The starting design was a 72-residue helical minibinder against a response regulator from Pontibacter. All structures and binding effects described here were computed, not measured in the laboratory.

Target sequence: MRIAIFENEYDAAVRTPFQAVNIIYFNNSLSVENFPSSQAFGKFYKINQYDKVFIDIDLSKNSEMDGFDVAREILKLGYPETRIIILTGHLGIQAKIVEKGLPKLKVVTKPIFLDDLRAALQ

Starting binder: MSLSEEERRELNALLMEIVEFAQGEEIKRLFSEEEIERKRRLIGLLPPRAKIYAAKALEAVKRRQEELRRRQ

Predicted structure:
């Protein structure tokens, strides 16, 4: 399973939970790639190579596109909404997702708990 | 299996510690026998495959603690 993570602060709070869930629940079978910005990812047509996409909504620091823009773009390319997971430190993010014109997406809140992450990856 | 919010937080912290130890991090502090038993009980709440991994890692932590105590 190939996982793309759009997150500018990956090493601080995101890498370790993903490593732990991979080891404990997925027998090291996950292939995890971090992209700190939209421009680091490059051309979005390659998004279909990934089985799940995690998007931090606060991606806008040093990124040309924010997390909502990334989600919108990959949905426009036909990427299944069931494969998109929003990472957020904020409560009430579902209302903002709808306000931004996006479908209801899965959400994992920070700090990341392994049971929530496992559920999102299944 | 339904966990209390406290059990959920404790189990999450325990799993993160175990993975950090398995990746070469040193034990941050020595745990009492009571703390080790509570960690073992929390591990018992995991799905079978995760339980096996976590139990083996906890025994490795316990052995490392015993080694450190003998040096004192």
């Amino acid at each position: 399973m190939r996982i793309a993570i759009f997150e500018n602060e990956y090493d601080a709070a995101v890498r370790t939970p993903f490593q732990a869930v991979n080891i404990i629940y997925f027998n090291n079978s996950l292939s995890v790639e971090n992209f700190p910005s939209s421009q680091a990812f490059g051309k979005f047509y390659k998004i279909n190579q990934y089985d799940k996409v995690f998007i931090d909504i606060d991606l806008s620091k040093n990124s040309e596109m924010d997390g909502f823009d990334v989600a919108r773009e990959i949905l426009k390319l036909g990427y299944p909404e069931t494969r998109i997971i929003i990472l957020t430190g904020h409560l009430g993010i579902q209302a903002k997702i709808v306000e931004k014109g996006l479908p209801k997406l899965k959400v994992v809140t920070k700090p990341i708990f392994l049971d929530d992450l496992r559920a999102a990856l299944q | 299996m339904s966990l209390s919010e406290e059990e959920r937080r404790e189990l999450n912290a325990l799993l993160m510690e175990i993975v950090e130890f398995a990746q070469g991090e040193e034990i941050k502090r020595l745990f009492s026998e009571e703390e080790i038993e509570r960690k073992r009980r929390l591990i018992g709440l995991l799905p079978p495959r995760a339980k096996i991994y976590a139990a083996k890692a906890l025994e490795a932590v316990k052995r490392r603690q015993e080694e450190l105590r003998r040096r004192q």

Binder helix 1 made most of the contacts. Its Arg8 formed salt bridges with target Asp115 and Asp116, while its Arg8, Arg9 and Asn12 lay against target Phe113. Further along, binder Leu15, Met16 and Val19 covered a largely nonpolar patch formed by target Thr16, Pro17, Ala20, Ile24 and Leu114. Binder loop residue Pro47 and helix 3 residues Ala50 and Tyr53 met the target's Ile23–Tyr25 stretch.

Each variant was built on, and compared with, the baseline, meaning the best design up to that point.

## Met16Gln

Met16Gln was predicted to reduce binding. The helix 1 methionine had rested on target Thr16, Pro17 and Leu114, and with glutamine the binder could not be placed reliably. A polar amide is probably a poor substitute for a greasy side chain on this patch.

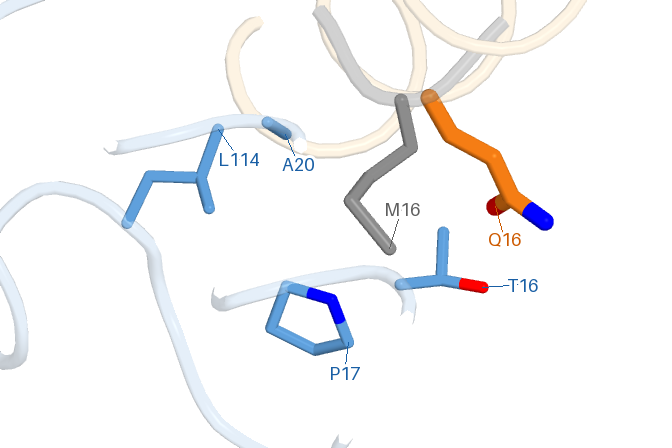
Met16Gln overlaid on the earlier pose near target Thr16, Pro17 and Leu114, with the old side chain gray, the new one orange and target residues blue. Only one of the repeated predictions is pictured each time, with dashes for its possible hydrogen bonds; some don't hold up in repeat predictions, and the text doesn't count them.

## Leu15Lys

With Leu15Lys, predicted affinity was lower than the baseline's. The helix 1 leucine had bridged target Ile24 and Leu114, whereas the lysine variant had no dependable binding mode. Burying a charge between two hydrocarbon side chains was the likely cost.

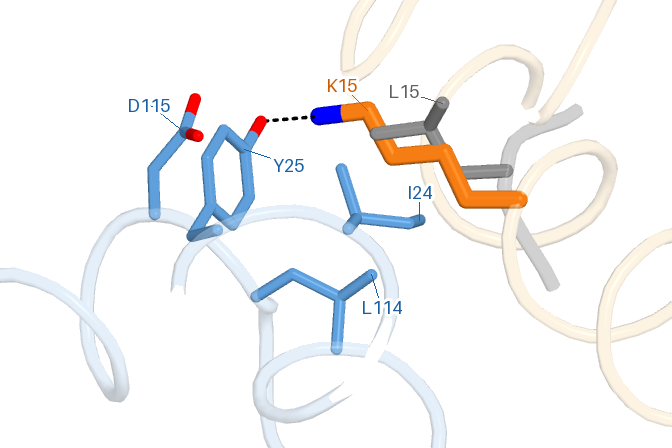
Leu15Lys near target Ile24, Tyr25 and Leu114.

## Ala50Arg

Ala50Arg undermined the modelled interaction. Alanine at this helix 3 position had sat against target Tyr25, and arginine left the complex uncertain. There may have been too little room for a long side chain.

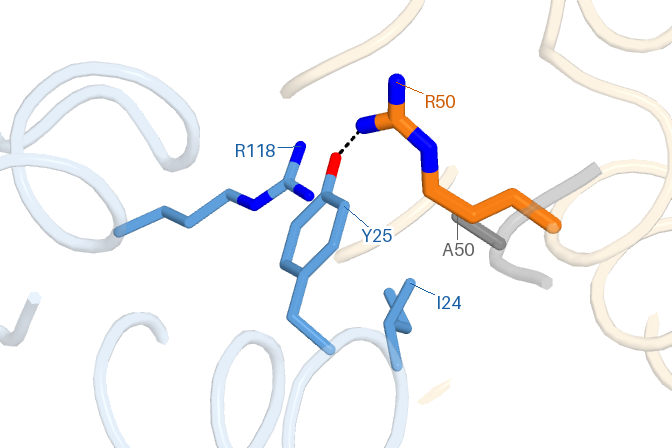
Ala50Arg near target Ile24, Tyr25 and Arg118.

## Ala57Leu

Ala57Leu was predicted to enhance affinity and was carried forward. The helix 3 alanine had made no consistent contact, while leucine just reached target Ile24. Binder Gln23 also gained a contact with target Gln19, as did binder Leu46 with target Tyr25. The benefit may have come from a better overall seating, since the leucine's own contact was marginal.

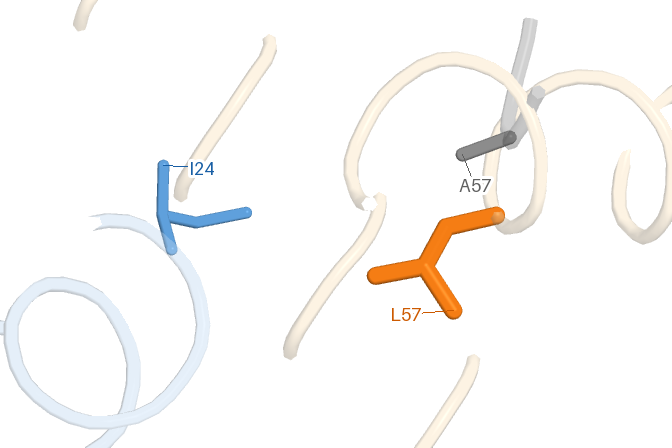
Ala57Leu beside target Ile24.

## Arg9Thr

The Arg9Thr variant underperformed the baseline in the predictions. Arginine on helix 1 had lain against target Phe113, which threonine only grazed, and binder Leu46 lost target Tyr25. Arginine's long chain can cover an aromatic ring in a way that a short, branched one probably could not.

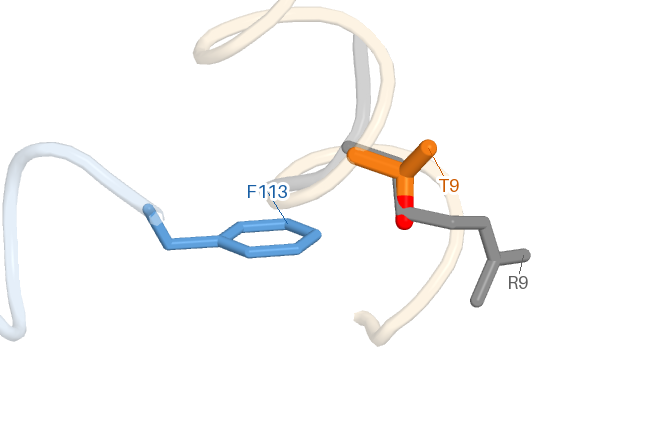
Arg9Thr beside target Phe113.

## Arg49Thr

Arg49Thr was computed to be unfavorable for binding. The helix 3 arginine had only brushed target Asn27, yet the threonine variant could not be positioned with confidence. So slight a contact did not explain the result.

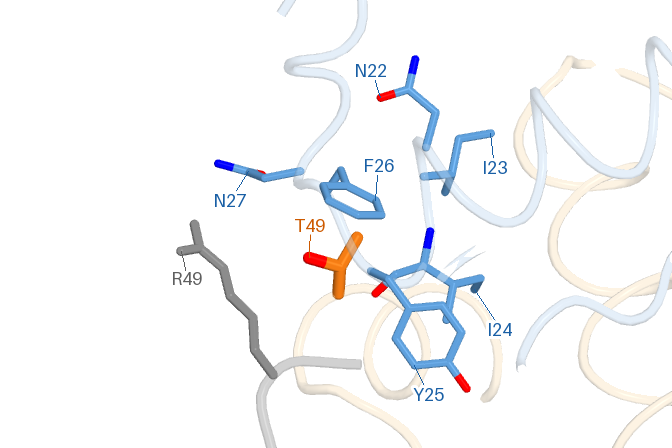
Arg49Thr overlaid on the earlier pose, near target residues Asn22 to Asn27.

## Tyr53Arg

Tyr53Arg improved predicted binding and joined the baseline. By this stage the helix 3 tyrosine only skimmed target Ile23 and Ile24. Arginine hydrogen-bonded to the backbone of target Ile24 and Tyr25 and lay against Ile24 and Asn27. Its flexible reach and multiple donors plausibly suited exposed carbonyls at the end of this target helix. The gain came despite binder Val19 losing target Ile24 and binder Leu46 losing target Tyr25.

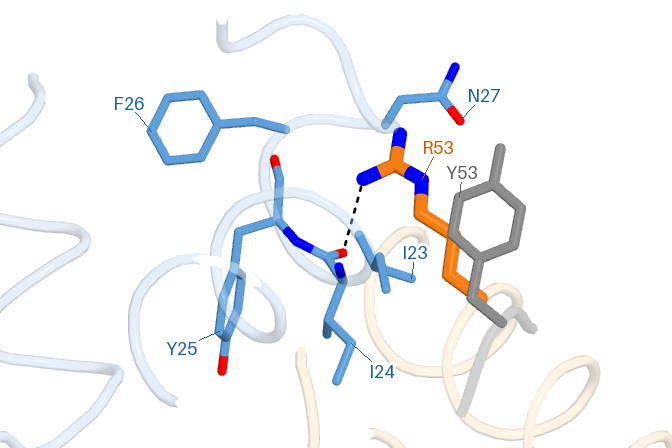
Tyr53Arg near target Ile24, Tyr25 and Asn27.

## Met16Gln with Arg53 and Leu57 present

On this baseline, Met16Gln gave far lower predicted affinity. Methionine still covered target Thr16, Pro17 and Leu114, and glutamine again left no trustworthy arrangement of the complex. The changes on helix 3 apparently could not make up for a polar residue here.

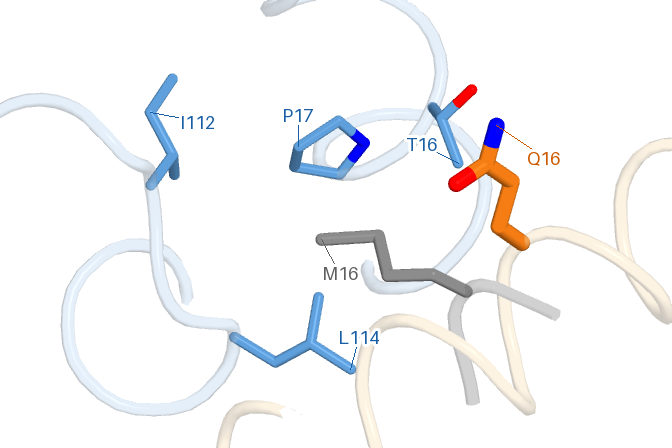
Met16Gln near target Thr16, Pro17, Ile112 and Leu114.

## Val19Ala

Val19Ala reinforced the modelled interaction and was kept. Both side chains at this helix 1 position touched target Ala20, but with alanine, binder Leu15 and Leu46 both reached target Tyr25. Removing bulk may have let the neighboring surfaces settle closer together.

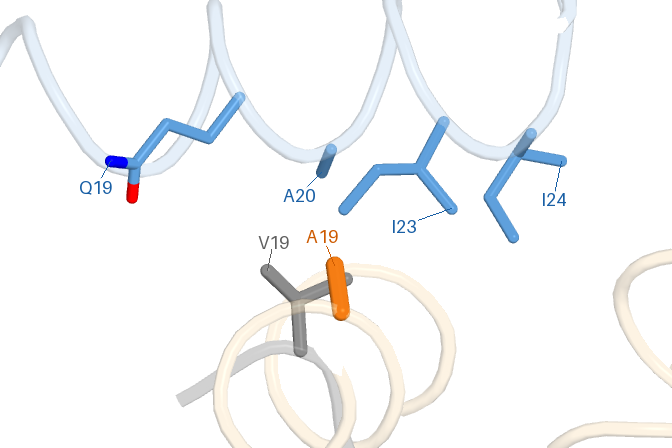
Val19Ala near target Ala20, Ile23 and Ile24.

## Ala54Tyr

Ala54Tyr was predicted to lower affinity sharply. The helix 3 alanine had lightly touched target Ile24, while tyrosine found no lasting partner. Binder Leu46 and Ala50 lost target Tyr25, and binder Arg53 lost its contact with target Asn27. The large ring probably displaced helix 3.

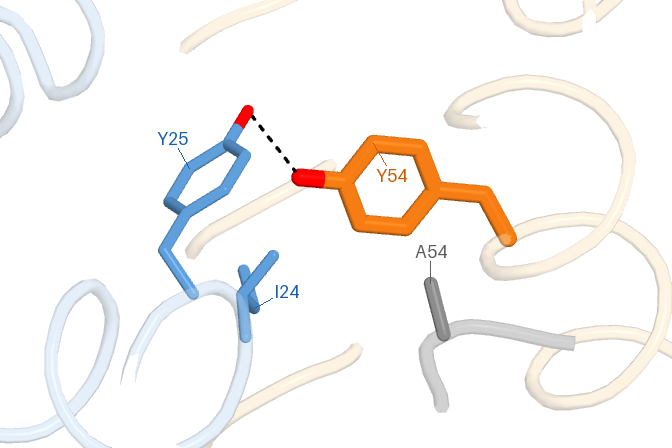
Ala54Tyr near target Ile24 and Tyr25.

## Ala50Val

The Ala50Val variant fell far short of the baseline in predicted binding. Alanine now contacted both target Ile24 and Tyr25. Valine kept only Tyr25, and binder Leu46 lost its contact with that ring. As with arginine, size seemed to be the problem, even for a modest nonpolar replacement.

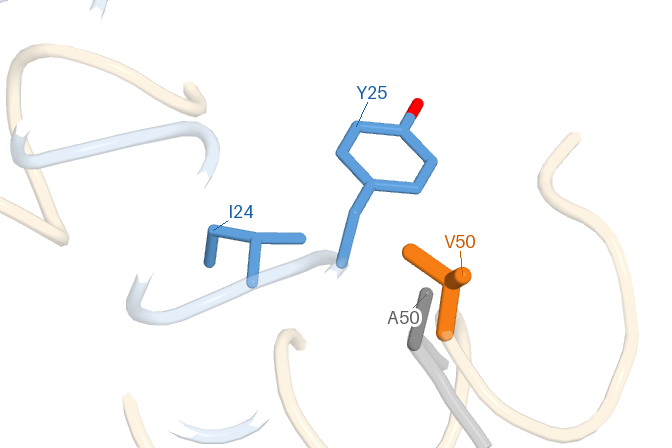
Ala50Val beside target Ile24 and Tyr25.

## Arg8Lys, Leu15Ile and Glu20Tyr

Together, Arg8Lys, Leu15Ile and Glu20Tyr were computed to be highly unfavorable for binding. All three sit on helix 1. Arg8 had paired with target Asp115 and Asp116, Leu15 had contacted target Ile24, Tyr25 and Leu114, and Glu20 had touched target Thr16. No reliable pose emerged for the variant. Lysine offers fewer hydrogen bonds, isoleucine branches closer to the backbone and tyrosine adds bulk, but their effects could not be separated.

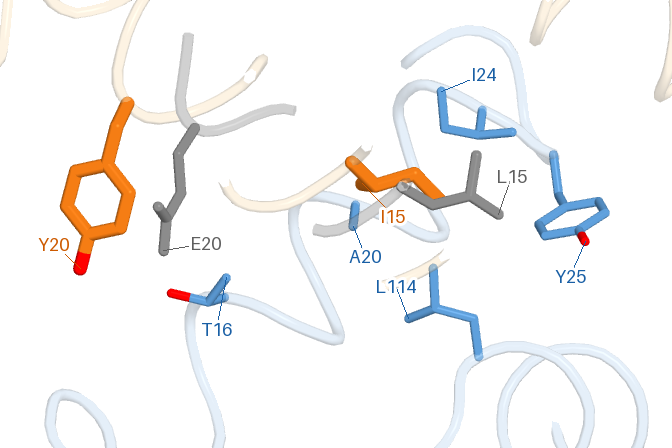
Leu15Ile and Glu20Tyr overlaid on the earlier pose, near target Thr16, Ile24, Tyr25 and Leu114.

## Asn12Ile

Asn12Ile greatly reduced predicted binding. The helix 1 asparagine had rested against target Phe113 and hydrogen-bonded to the backbone of target Leu114. With isoleucine, the binder's placement became uncertain. A hydrocarbon side chain cannot make that bond and would probably leave a backbone group without a partner.

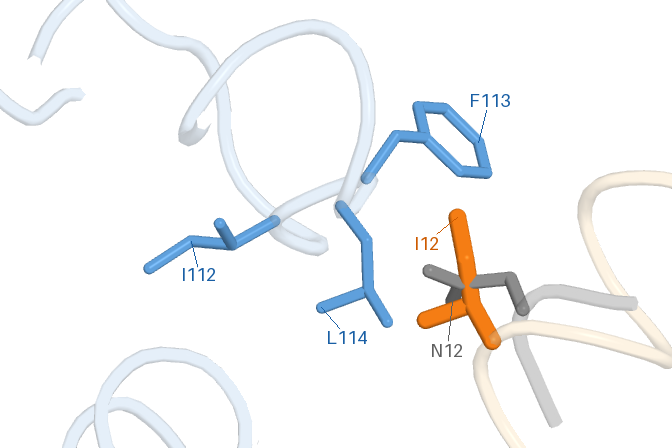
Asn12Ile near target Ile112, Phe113 and Leu114.

## Met1Ser, Ser2Asn and Ala55Leu

With Met1Ser, Ser2Asn and Ala55Leu, predicted affinity was higher, and all three entered the baseline. The first two lie at the binder's N-terminus and the third on helix 3. None contacted the target consistently before or after, so the interface offered no explanation, and no single mutation could be credited.

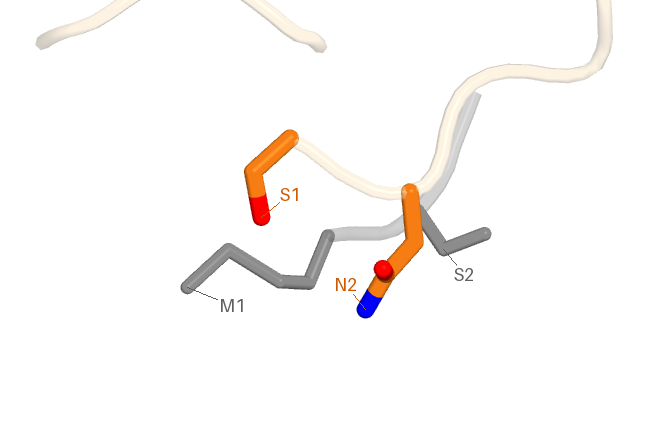
Met1Ser and Ser2Asn, with the old binder overlaid on the new pose and no target residue close enough to be drawn.

## Arg53Tyr

The reversion Arg53Tyr severely undermined the modelled interaction. Tyrosine kept the contact with target Asn27 and added a hydrogen bond to it, but lacked arginine's bond to the target Ile24 backbone. Binder Arg8, Leu46 and Ala50 also lost close contact with target Asp115, Tyr25 and Ile24, respectively. Both directions of this swap thus favored arginine, probably for its hold on the backbone.

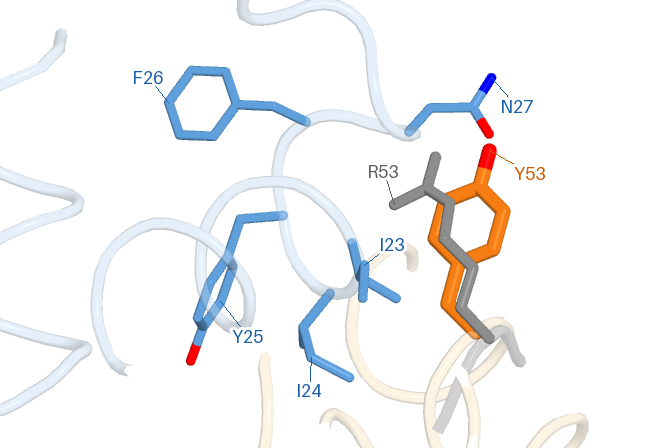
Arg53Tyr near target Ile24, Tyr25 and Asn27.

## Ala50Gln

Ala50Gln was predicted to be strongly affinity-lowering. Glutamine retained both of alanine's partners, target Ile24 and Tyr25, but the surroundings shifted. Binder Glu25 gained a salt bridge to target Arg15, and binder Arg53 and Leu57 gained contacts with target Ile24 and Ile23, respectively. Binder Gln23 lost target Ile23, and binder Leu46 lost target Tyr25. The larger residue may have forced a poorer fit that the new contacts did not offset.

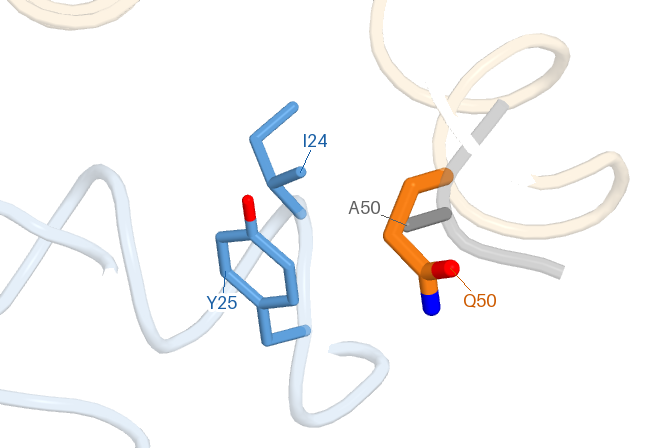
Ala50Gln beside target Ile24 and Tyr25.

## Gln23Phe

The Gln23Phe variant performed far worse than the baseline in the predictions. Both side chains at this helix 1 position touched target Gln19 and Ile23. Binder Glu20 traded its packing against target Thr16 for a hydrogen bond, binder Arg53 gained contact with target Ile24, and binder Leu46 lost target Tyr25. These small changes did not clearly account for so large a drop.

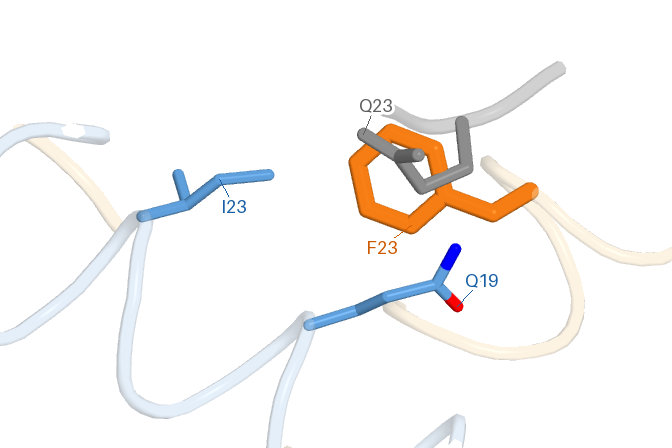
Gln23Phe beside target Gln19 and Ile23.

## Ile18Trp

Ile18Trp was computed to be very unfavorable for binding. The helix 1 isoleucine had grazed target Ile24, and tryptophan made no persistent target contact. Binder Arg53 gained contact with target Ile24, but binder Gln23 and Leu46 lost target Ile23 and Tyr25, respectively. The bulky indole may have disturbed the binder's own helix packing.

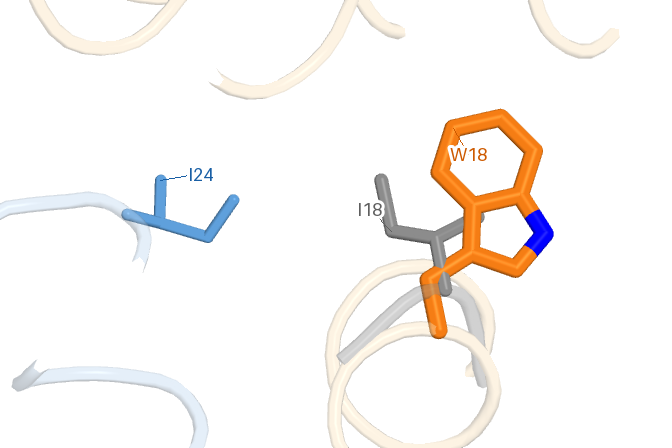
Ile18Trp near target Ile24.

## Glu20Leu, Leu46Phe and Ala50Glu

The combination of Glu20Leu, Leu46Phe and Ala50Glu reduced predicted binding substantially. On helix 1, Leu20 kept target Thr16 and added Gln19, while binder Met16 gained target Ala20 and binder Ala19 gained target Ile23 and Ile24. However, Phe46 in the loop lost target Tyr25, and Glu50 lost both target Ile24 and Tyr25. Binder Arg8 and Arg53 also lost close contact with target Asp115 and Asn27, respectively. The binder seemed to tilt toward helix 1. That fitted the other results at position 50, although no mutation was isolated here.

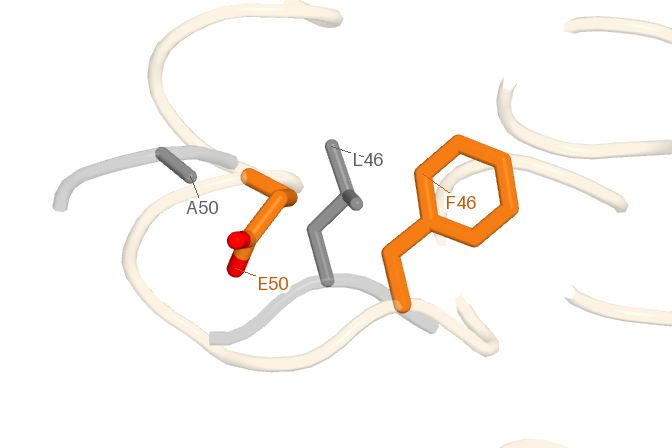
Ala50Glu and Leu46Phe, with the old binder overlaid on the new pose and no target residue close enough to be drawn.

## The best design and what the target favored

The best design carried Met1Ser, Ser2Asn, Val19Ala, Tyr53Arg, Ala55Leu and Ala57Leu. It had a confidently modelled interface and was predicted to bind far better than the starting design.

Final binder: SNLSEEERRELNALLMEIAEFAQGEEIKRLFSEEEIERKRRLIGLLPPRAKIRALKLLEAVKRRQEELRRRQ

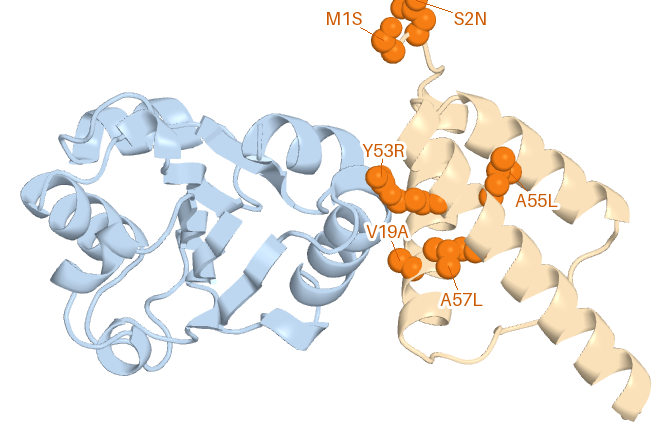
The final complex, with the target pale blue, the binder pale orange and side chains that differ from the start shown as orange spheres.

The predictions favored a nonpolar center on binder helix 1, with Leu15 against target Ile24, Tyr25 and Leu114, and Met16 against target Thr16 and Pro17. At one edge, they favored a long side chain at binder position 9 over target Phe113, and asparagine at 12 to bond to the target Leu114 backbone. Binder Arg8 supplied the salt bridges to target Asp115 and Asp116, though it was never mutated alone. At the other edge, arginine suited binder position 53, where it reached the target Ile24 backbone.

Around target Ala20, Ile24 and Tyr25, the predictions favored alanine at binder positions 19, 50 and 54, with leucine further out at 57. Binder Leu46 often lost target Tyr25 in poorer variants, but also did so in one improvement, so that contact alone was not decisive. The changes to avoid, on these predictions, were charge or polarity at binder positions 15 and 16, threonine in place of Arg9 or Arg49, loss of the backbone hydrogen bonds from 12 and 53, anything larger than alanine at 50, and large aromatics at 18, 23 and 54.